Researcher: The target is the intracellular sulfur oxidation protein DsrR from Gammaproteobacteria: MFKVTPAAAEQVRNAAKQGGTEGMALRLAAQKHADDTYDYRMGFDEASEDDIRITSKGIEIVMAPEYVPLLDNTTLDFVQLDDGDAQFVFINPDDANYTPPAN

The starting binder is this nanobody: EVQLAESGGGLVEPGGSLRLSCAASGRIDYSYRMGWGRQAPGKQRELVATITGFGSTNYVDSVKGRFTISRDNAKNTVYLQMNSLKPEDTAVYYCNAADLLSAPPPRESWGQGTQVTVSS

Predicted complex (target, then binder):
């Protein structure tokens, strides 16, 4: 099941307040390529009748059914980079671009 | 940072139509909320129409039913179709781009504006 971390949820709420999209869901989509890399798309949207709806950490998440298997092992996190900037990251062990932490 | 260039403004009679275009210099993806604002003389700029990356739109009451915002992601372009124009629609119209989900705080850009004048 797709999940968000508490940090990601807080930032999604802050972005919705600042951008005037409160009350909208977070839409997720993904494409898996032949080399097992993934492209992710996210944005605010209104839910439609055909969406799969998931709630994680108080965030309503929507996606078309076709994306559910692609995102089933994926967590959305919000992390601070070394230079002080922060960004959303998709943590997906099935993605060839994913680098697990070193021991 | 995205740079925005508006076009399509002009002088039109009441009841007429105009179509504004906004070309974005950088890639606008699904995290961007695009919009059109306007500023009439002596008034504050107000967003009148917005569209999310997946196509959900919002309008202020004064333009609802008359204005339609759309986006063409392949062309990095946003449009405002303005129908049934009224003299109170006279303003400088600005394209707006807000990247809501890439980094905090949301990064917002405005274009230089295009004049729309509705008068007899």
């Amino acid at each position: 099941m797709f999940k968000v971390t508490p940090a990601a949820a807080e930032q999604v709420r802050n972005a919705a307040k600042q951008g005037g999209t409160e009350g909208m869901a977070l839409r997720l989509a993904a494409q898996k390529h032949a080399d097992d890399t993934y492209d992710y798309r996210m944005g605010f949207d209104e839910a439609s009748e055909d969406d799969i709806r998931i709630t994680s950490k108080g965030i309503e998440i929507v996606m078309a059914p076709e994306y559910v298997p692609l995102l089933d092992n994926t967590t959305l996190d919000f992390v601070q980079l070394d230079d002080g900037d922060a960004q959303f990251v998709f943590i997906n062990p099935d993605d060839a671009n994913y680098t697990p932490p070193a021991n | 940072e995205v740079q925005l260039a508006e076009s399509g403004g002009g002088l039109v009679e009441p009841g007429g139509s105009l179509r504004l275009s906004c070309a974005a210099s950088g890639r606008i993806d699904y995290s961007y909320r695009m919009g059109w604002g306007r500023q009439a003389p002596g008034k504050q700029r107000e967003l009148v129409a917005t569209i999310t990356g997946f196509g959900s739109t919002n309008y202020v009451d004064s333009v609802k039913g008359r204005f339609t915002i759309s986006r063409d992601n392949a062309k990095n372009t946003v449009y405002l179709q303005m129908n049934s124009l009224k003299p109170e629609d006279t303003a400088v119209y600005y394209c707006n781009a807000a990247d809501l989900l890439s980094a905090p705080p949301p990064r917002e850009s405005w274009g230089q504006g295009t004049q729309v004048t509705v008068s007899s």

Where do they meet?

Modeller: All structures and binding changes here are computed predictions rather than experimental observations. Numbering runs sequentially along each chain, without an antibody scheme.

The nanobody covers several target strands and a neighboring helix. In CDR1, Tyr30, Ser31 and Arg33 hydrogen-bond to the target. In CDR2, Phe54 lies across target Arg27, Arg41, Met42, Gly43 and Asp45, while Ser56 sits by the target's acidic Asp45 and Glu46. In CDR3, Leu100 and Leu101 cover a largely nonpolar patch around target Phe44, and Pro104 and Pro106 reach the helix.

Researcher: What happens with Ser56Ala + Ser102Thr, in CDR2 and CDR3?

Modeller: The calculation is about indifferent, so the starting design remains the running best. Ser56 hydrogen-bonds to target Asp45 and the Glu46 backbone, whereas alanine rests against target Met24 and Asp45. Position 102 only grazes target Gln87 and Phe88 either way. The new packing may offset the lost hydrogen bonds.

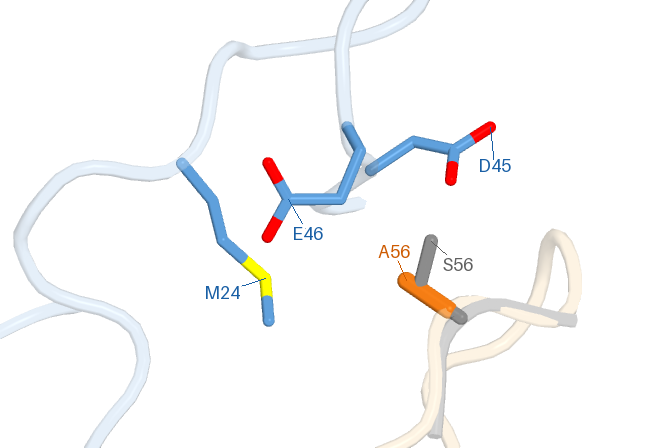
Ser56Ala is shown with the old side chain in gray, the new one in orange, and target Met24, Asp45 and Glu46 in blue. In every panel, a dashed line is a polar contact in that particular model; a bond that most other predictions lack is treated as absent in the text.

Researcher: And Ser31Leu, in CDR1?

Modeller: It is strongly disfavored and is dropped. Ser31 makes a backbone-to-backbone hydrogen bond with target Met42, and the mutant cannot be placed reliably on the target. Leucine has the same backbone groups, so the likely trouble is a bulky side chain where the chains approach closely.

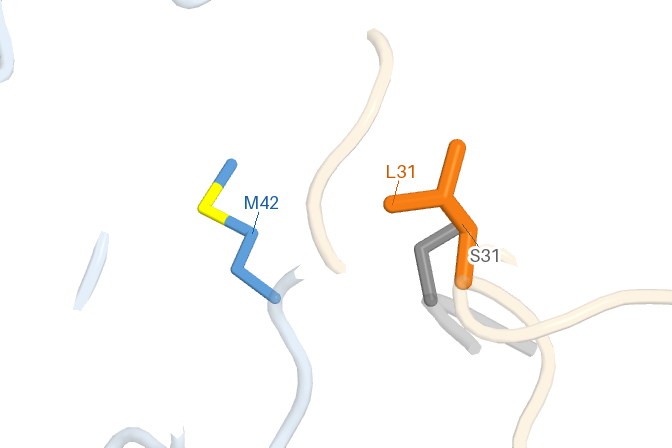
Ser31Leu is shown beside target Met42.

Researcher: How about Tyr30Ile + Asn58Leu, in CDR1 and CDR2?

Modeller: The calculation disfavors the pair, and neither is kept. Tyr30 lies against target Arg41 and hydrogen-bonds to it, while Asn58 just brushes target Met24. Isoleucine lacks tyrosine's ring and hydroxyl, which may matter, but the mutant's placement is uncertain and either replacement could be responsible.

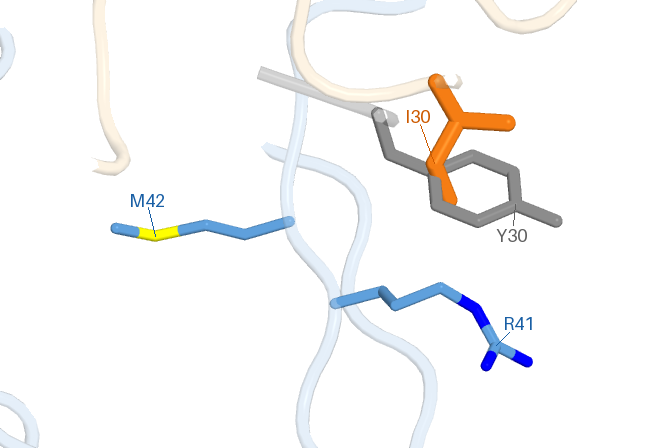
Tyr30Ile appears with target Arg41 and Met42.

Researcher: What of Ser56Phe + Pro106Arg, in CDR2 and CDR3?

Modeller: This mutant is disfavored and set aside. It removes the serine that bonds to target Asp45 and Glu46, and the proline resting on target Gln18. No dependable arrangement emerges to show what the larger side chains do, so crowding is only a guess.

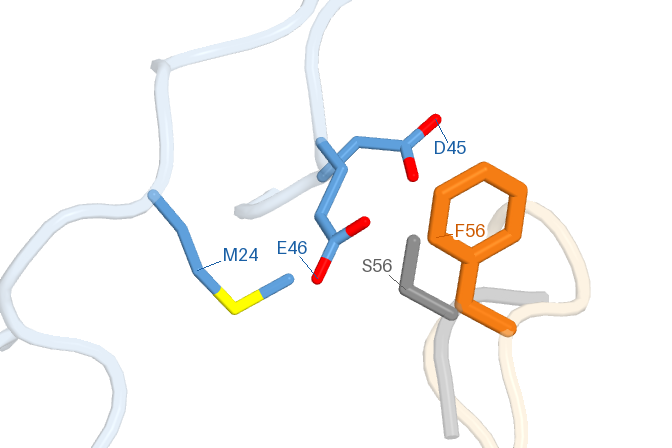
Ser56Phe is drawn with target Met24, Asp45 and Glu46.

Researcher: And Arg33Thr + Phe54Gln, in CDR1 and CDR2?

Modeller: It is disfavored by a wide margin, leaving the running best unchanged. Arg33 hydrogen-bonds to the backbone of target Gly19, and Phe54 spreads over the strand surface around target Gly43. The mutant has no trustworthy bound structure. Flexible, polar glutamine is plausibly a poor substitute for a flat ring, though the two replacements are not separated.

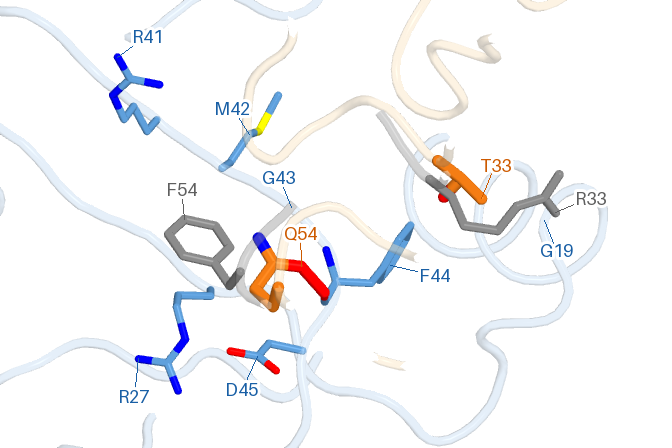
Arg33Thr + Phe54Gln is shown with target Gly19, Arg27 and Arg41 through Asp45.

Researcher: What does Pro106Leu do in CDR3?

Modeller: It makes little difference to the calculation and is not adopted. Leucine leans on target Gln18 as proline does, suggesting that this contact does not require the ring. Elsewhere, binder Ala103 gains contact with target Ala86, while Leu101 loses target Gly43.

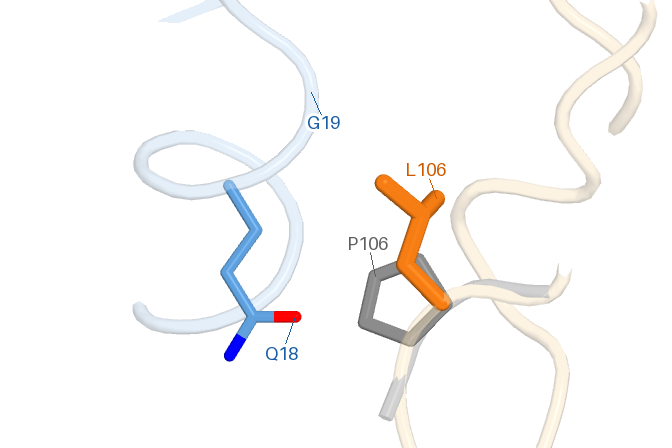
Pro106Leu appears beside target Gln18 and Gly19.

Researcher: How does Phe54Leu + Ser56Arg, both in CDR2, fare?

Modeller: The calculation disfavors it, so the starting design stays. Arginine might seem suited to target Asp45 and Glu46, but it is much longer than the serine bonded there. Leucine remains hydrophobic but lacks the flat face that Phe54 lays on the strands. With the binding geometry unresolved, either could explain the result.

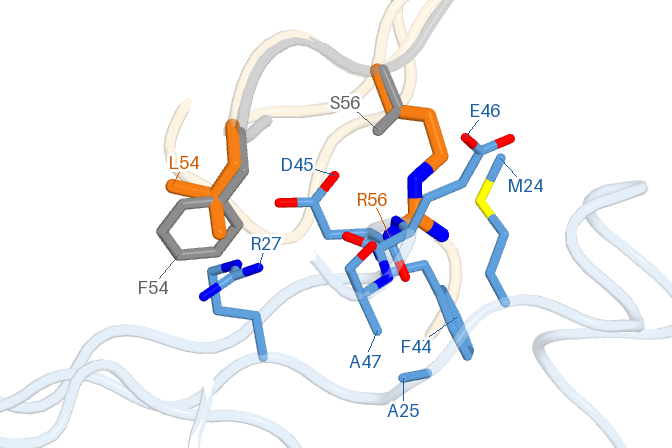
Phe54Leu + Ser56Arg is laid onto the earlier design's pose, with target Met24, Ala25, Arg27 and Phe44 through Ala47.

Researcher: What about Asn58Lys + Pro105Gly, in CDR2 and CDR3?

Modeller: The pair is favored and becomes the running best. Where asparagine only skims target Met24, lysine lies against it and hydrogen-bonds to the target's Gly20 backbone. Pro105 has no steady contact, and glycine lightly touches target Gln11. Nearby, binder Pro104 gains a backbone hydrogen bond to Gln11, Ala103 takes over target Phe78 from Pro104, and Leu101 loses target Gly43. Lysine's reach and glycine's flexibility may both contribute.

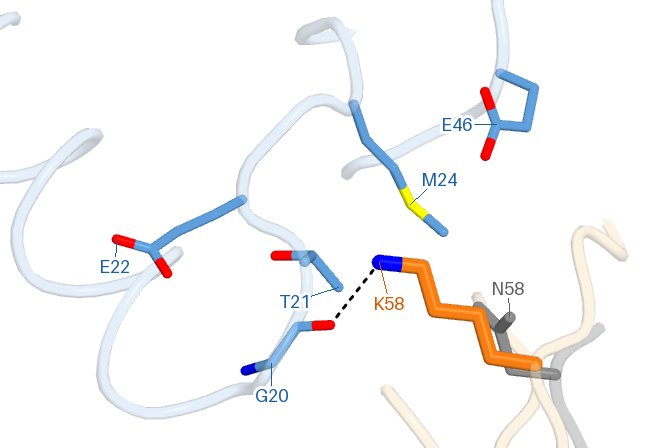
Asn58Lys is shown with target Gly20, Thr21, Glu22, Met24 and Glu46.

Researcher: And Ser56Thr on that background?

Modeller: The calculation favors it, and it is carried forward. Threonine keeps the hydrogen bond to target Asp45 and sits against Glu46 instead of bonding to its backbone. Binder Thr52 gives up target Met24 and Phe44 for a hydrogen bond to Asp45, and Lys58 gains a salt bridge with Glu46. Adding a methyl while retaining the hydroxyl seems to settle CDR2 onto the acidic pair.

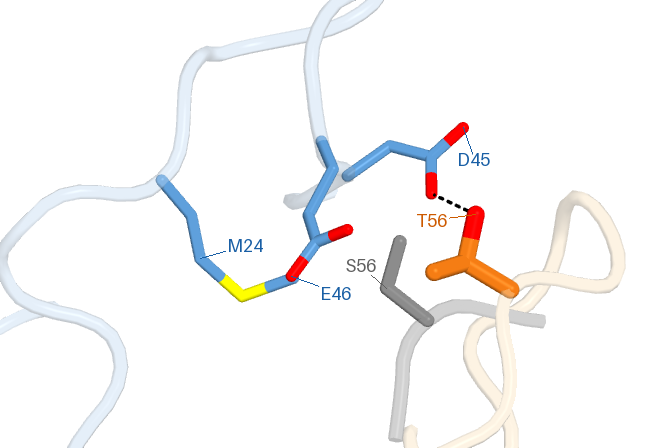
Ser56Thr is drawn beside target Met24, Asp45 and Glu46.

Researcher: What comes of Ala98Val + Ala103Pro, in CDR3?

Modeller: This mutant is favored, and both replacements join the running best. Ala103 contacts target Phe78, while proline covers Ala86 as well. Its ring may fit this nonpolar patch and stiffen the loop. Position 98 has no steady target contact before or after, but valine could act within the nanobody, so proline cannot take sole credit.

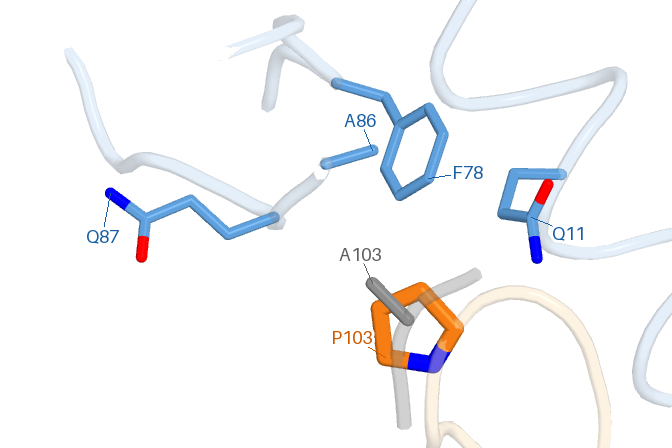
Ala103Pro appears with target Gln11, Phe78, Ala86 and Gln87.

Researcher: How about Thr56Arg + Leu100Tyr, in CDR2 and CDR3?

Modeller: The calculation heavily disfavors it, and it is discarded. Thr56 fits against target Asp45 and Glu46, and Leu100 against target Gly19, Thr21 and Phe44. Both new side chains are larger and may not fit, but there is no reliable complex to inspect. Both mutants carrying Arg56 are disfavored, though neither isolates it.

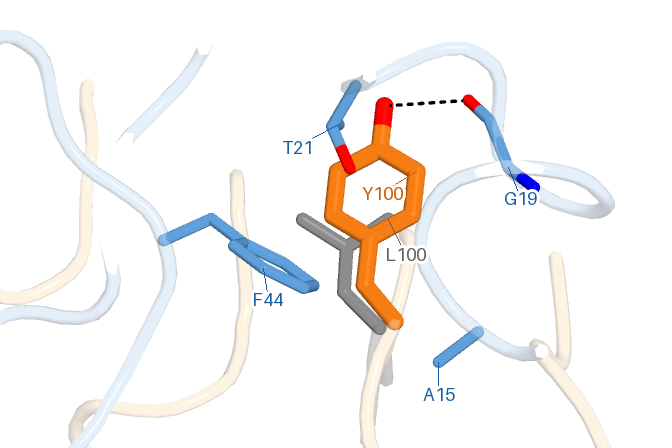
Leu100Tyr is shown with target Ala15, Gly19, Thr21 and Phe44.

Researcher: And Thr56Asp alone?

Modeller: It is strongly disfavored, so threonine stays. Aspartate still contacts target Glu46, but loses the hydrogen bond to Asp45 and brings a negative charge close to both carboxylates. Repulsion is the likeliest cause, since the earlier Ala56 mutant also lacks that bond and comes out about even.

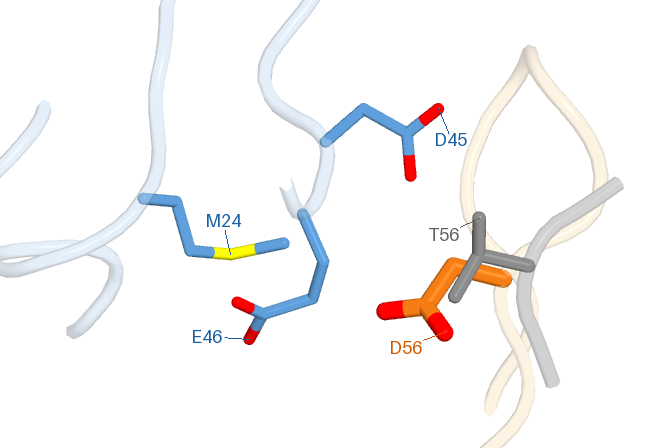
Thr56Asp is drawn with target Met24, Asp45 and Glu46.

Researcher: What happens with Thr57Ala + Leu100Gln, in CDR2 and CDR3?

Modeller: The calculation favors this mutant, making it the running best. Of leucine's contacts with target Gly19, Thr21 and Phe44, glutamine keeps only Phe44. Position 57 has no steady target contact in either form, although neighboring Lys58 now also presses against target Glu46. These contacts do not clearly explain the gain.

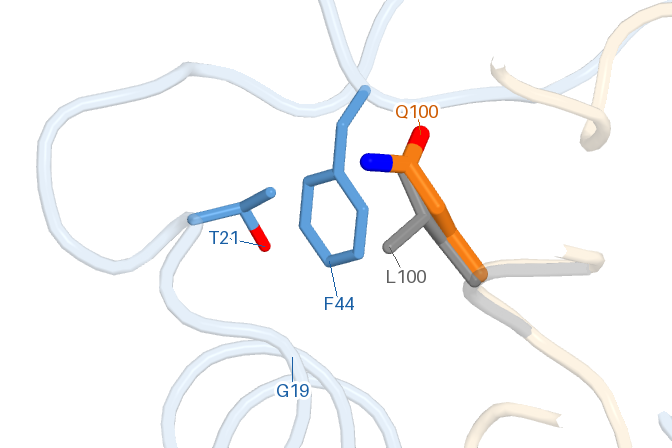
Leu100Gln appears beside target Gly19, Thr21 and Phe44.

Researcher: What of Pro103His + Pro104Ser, in CDR3?

Modeller: It is disfavored, and both prolines stay. Histidine keeps contact with target Ala86, hydrogen-bonds to that residue's backbone and bonds through its own backbone to target Gln11, but loses Phe78. Serine gives up Pro104's backbone bond to Gln11 and merely grazes target Gln18, while binder Pro106 loses target Ala15. The new hydrogen bonds apparently fail to repay the lost packing and rigidity.

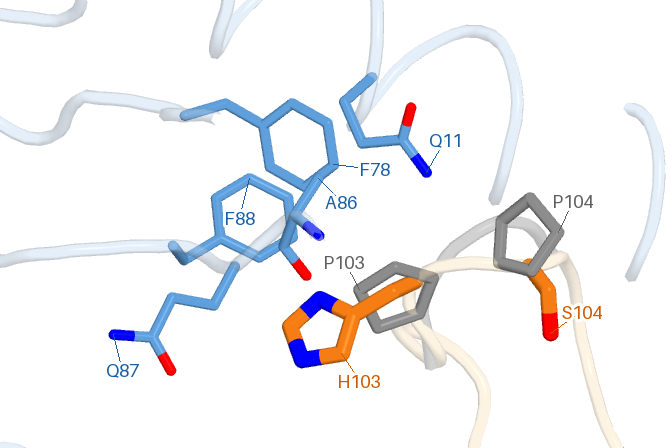
Pro103His + Pro104Ser is shown with target Gln11, Phe78, Ala86, Gln87 and Phe88.

Researcher: And Tyr30Glu, in CDR1?

Modeller: The result is roughly neutral, so tyrosine is retained. In the running best, Tyr30 simply lies against target Arg41. Glutamate keeps that contact and adds a salt bridge, while binder Pro106 loses contact with target Gly19. The cost of stripping water from the charges may cancel their attraction.

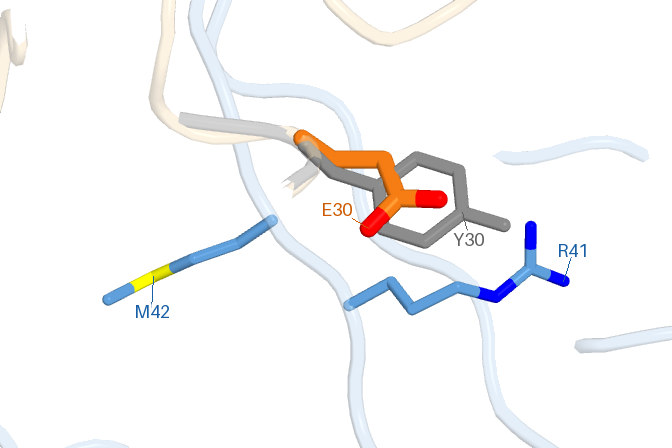
Tyr30Glu is drawn beside target Arg41 and Met42.

Researcher: What does Arg33Ile do in CDR1?

Modeller: It is favored by the calculation and is kept. By this stage Arg33 has lost its original bond to target Gly19 and has no steady partner on the target. Isoleucine nestles against target Met24, and binder Gln100 gains contact with target Thr21. A compact hydrophobic group probably suits the methionine better than a long, charged one.

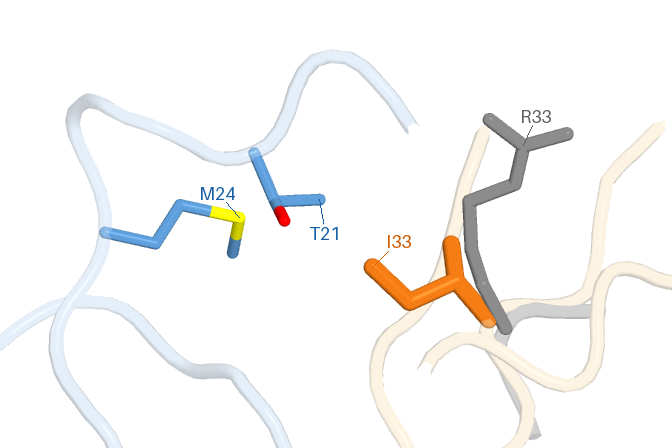
Arg33Ile appears with target Thr21 and Met24.

Researcher: Which design is best overall?

Modeller: The one carrying Arg33Ile + Ser56Thr + Thr57Ala + Asn58Lys + Ala98Val + Leu100Gln + Ala103Pro + Pro105Gly. It is strongly favored over the start, and its interface is predicted with confidence. Its sequence is: EVQLAESGGGLVEPGGSLRLSCAASGRIDYSYIMGWGRQAPGKQRELVATITGFGTAKYVDSVKGRFTISRDNAKNTVYLQMNSLKPEDTAVYYCNAVDQLSPPGPRESWGQGTQVTVSS

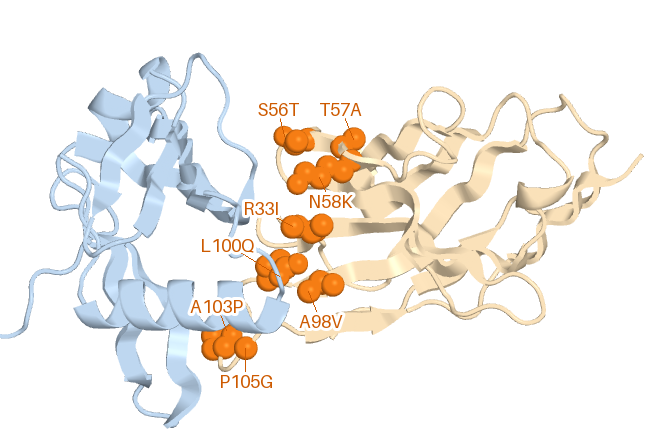
The whole final complex is shown with the target in pale blue, the binder in pale orange, and side chains that differ from the start as orange spheres.

Researcher: So what does this target want from a binder?

Modeller: Along the target strands, the predictions favor keeping a small residue at binder position 31, whose backbone pairs with target Met42. The favored designs also keep aromatic Phe54, replaced only in paired mutants, and Leu101, never varied, against target Met42, Phe44 and Phe88.

At target Asp45 and Glu46, they favor small hydroxyl side chains, Thr52 and Thr56, with Lys58 supplying a positive charge. Hydrophobic Ile33 suits target Met24. In CDR3, Pro103 covers target Phe78 and Ala86, the Pro104 backbone bonds to Gln11, and Gln100 meets Thr21 and Phe44, though the evidence for these comes from paired replacements. Binder positions 30 and 106 tolerate glutamate and leucine respectively, without gain.

The predictions argue most directly against bulk at position 31 and negative charge at 56. Less certainly, they disfavor large side chains at 56, tyrosine at 100, and losing the Phe54 ring or the prolines at 103 and 104.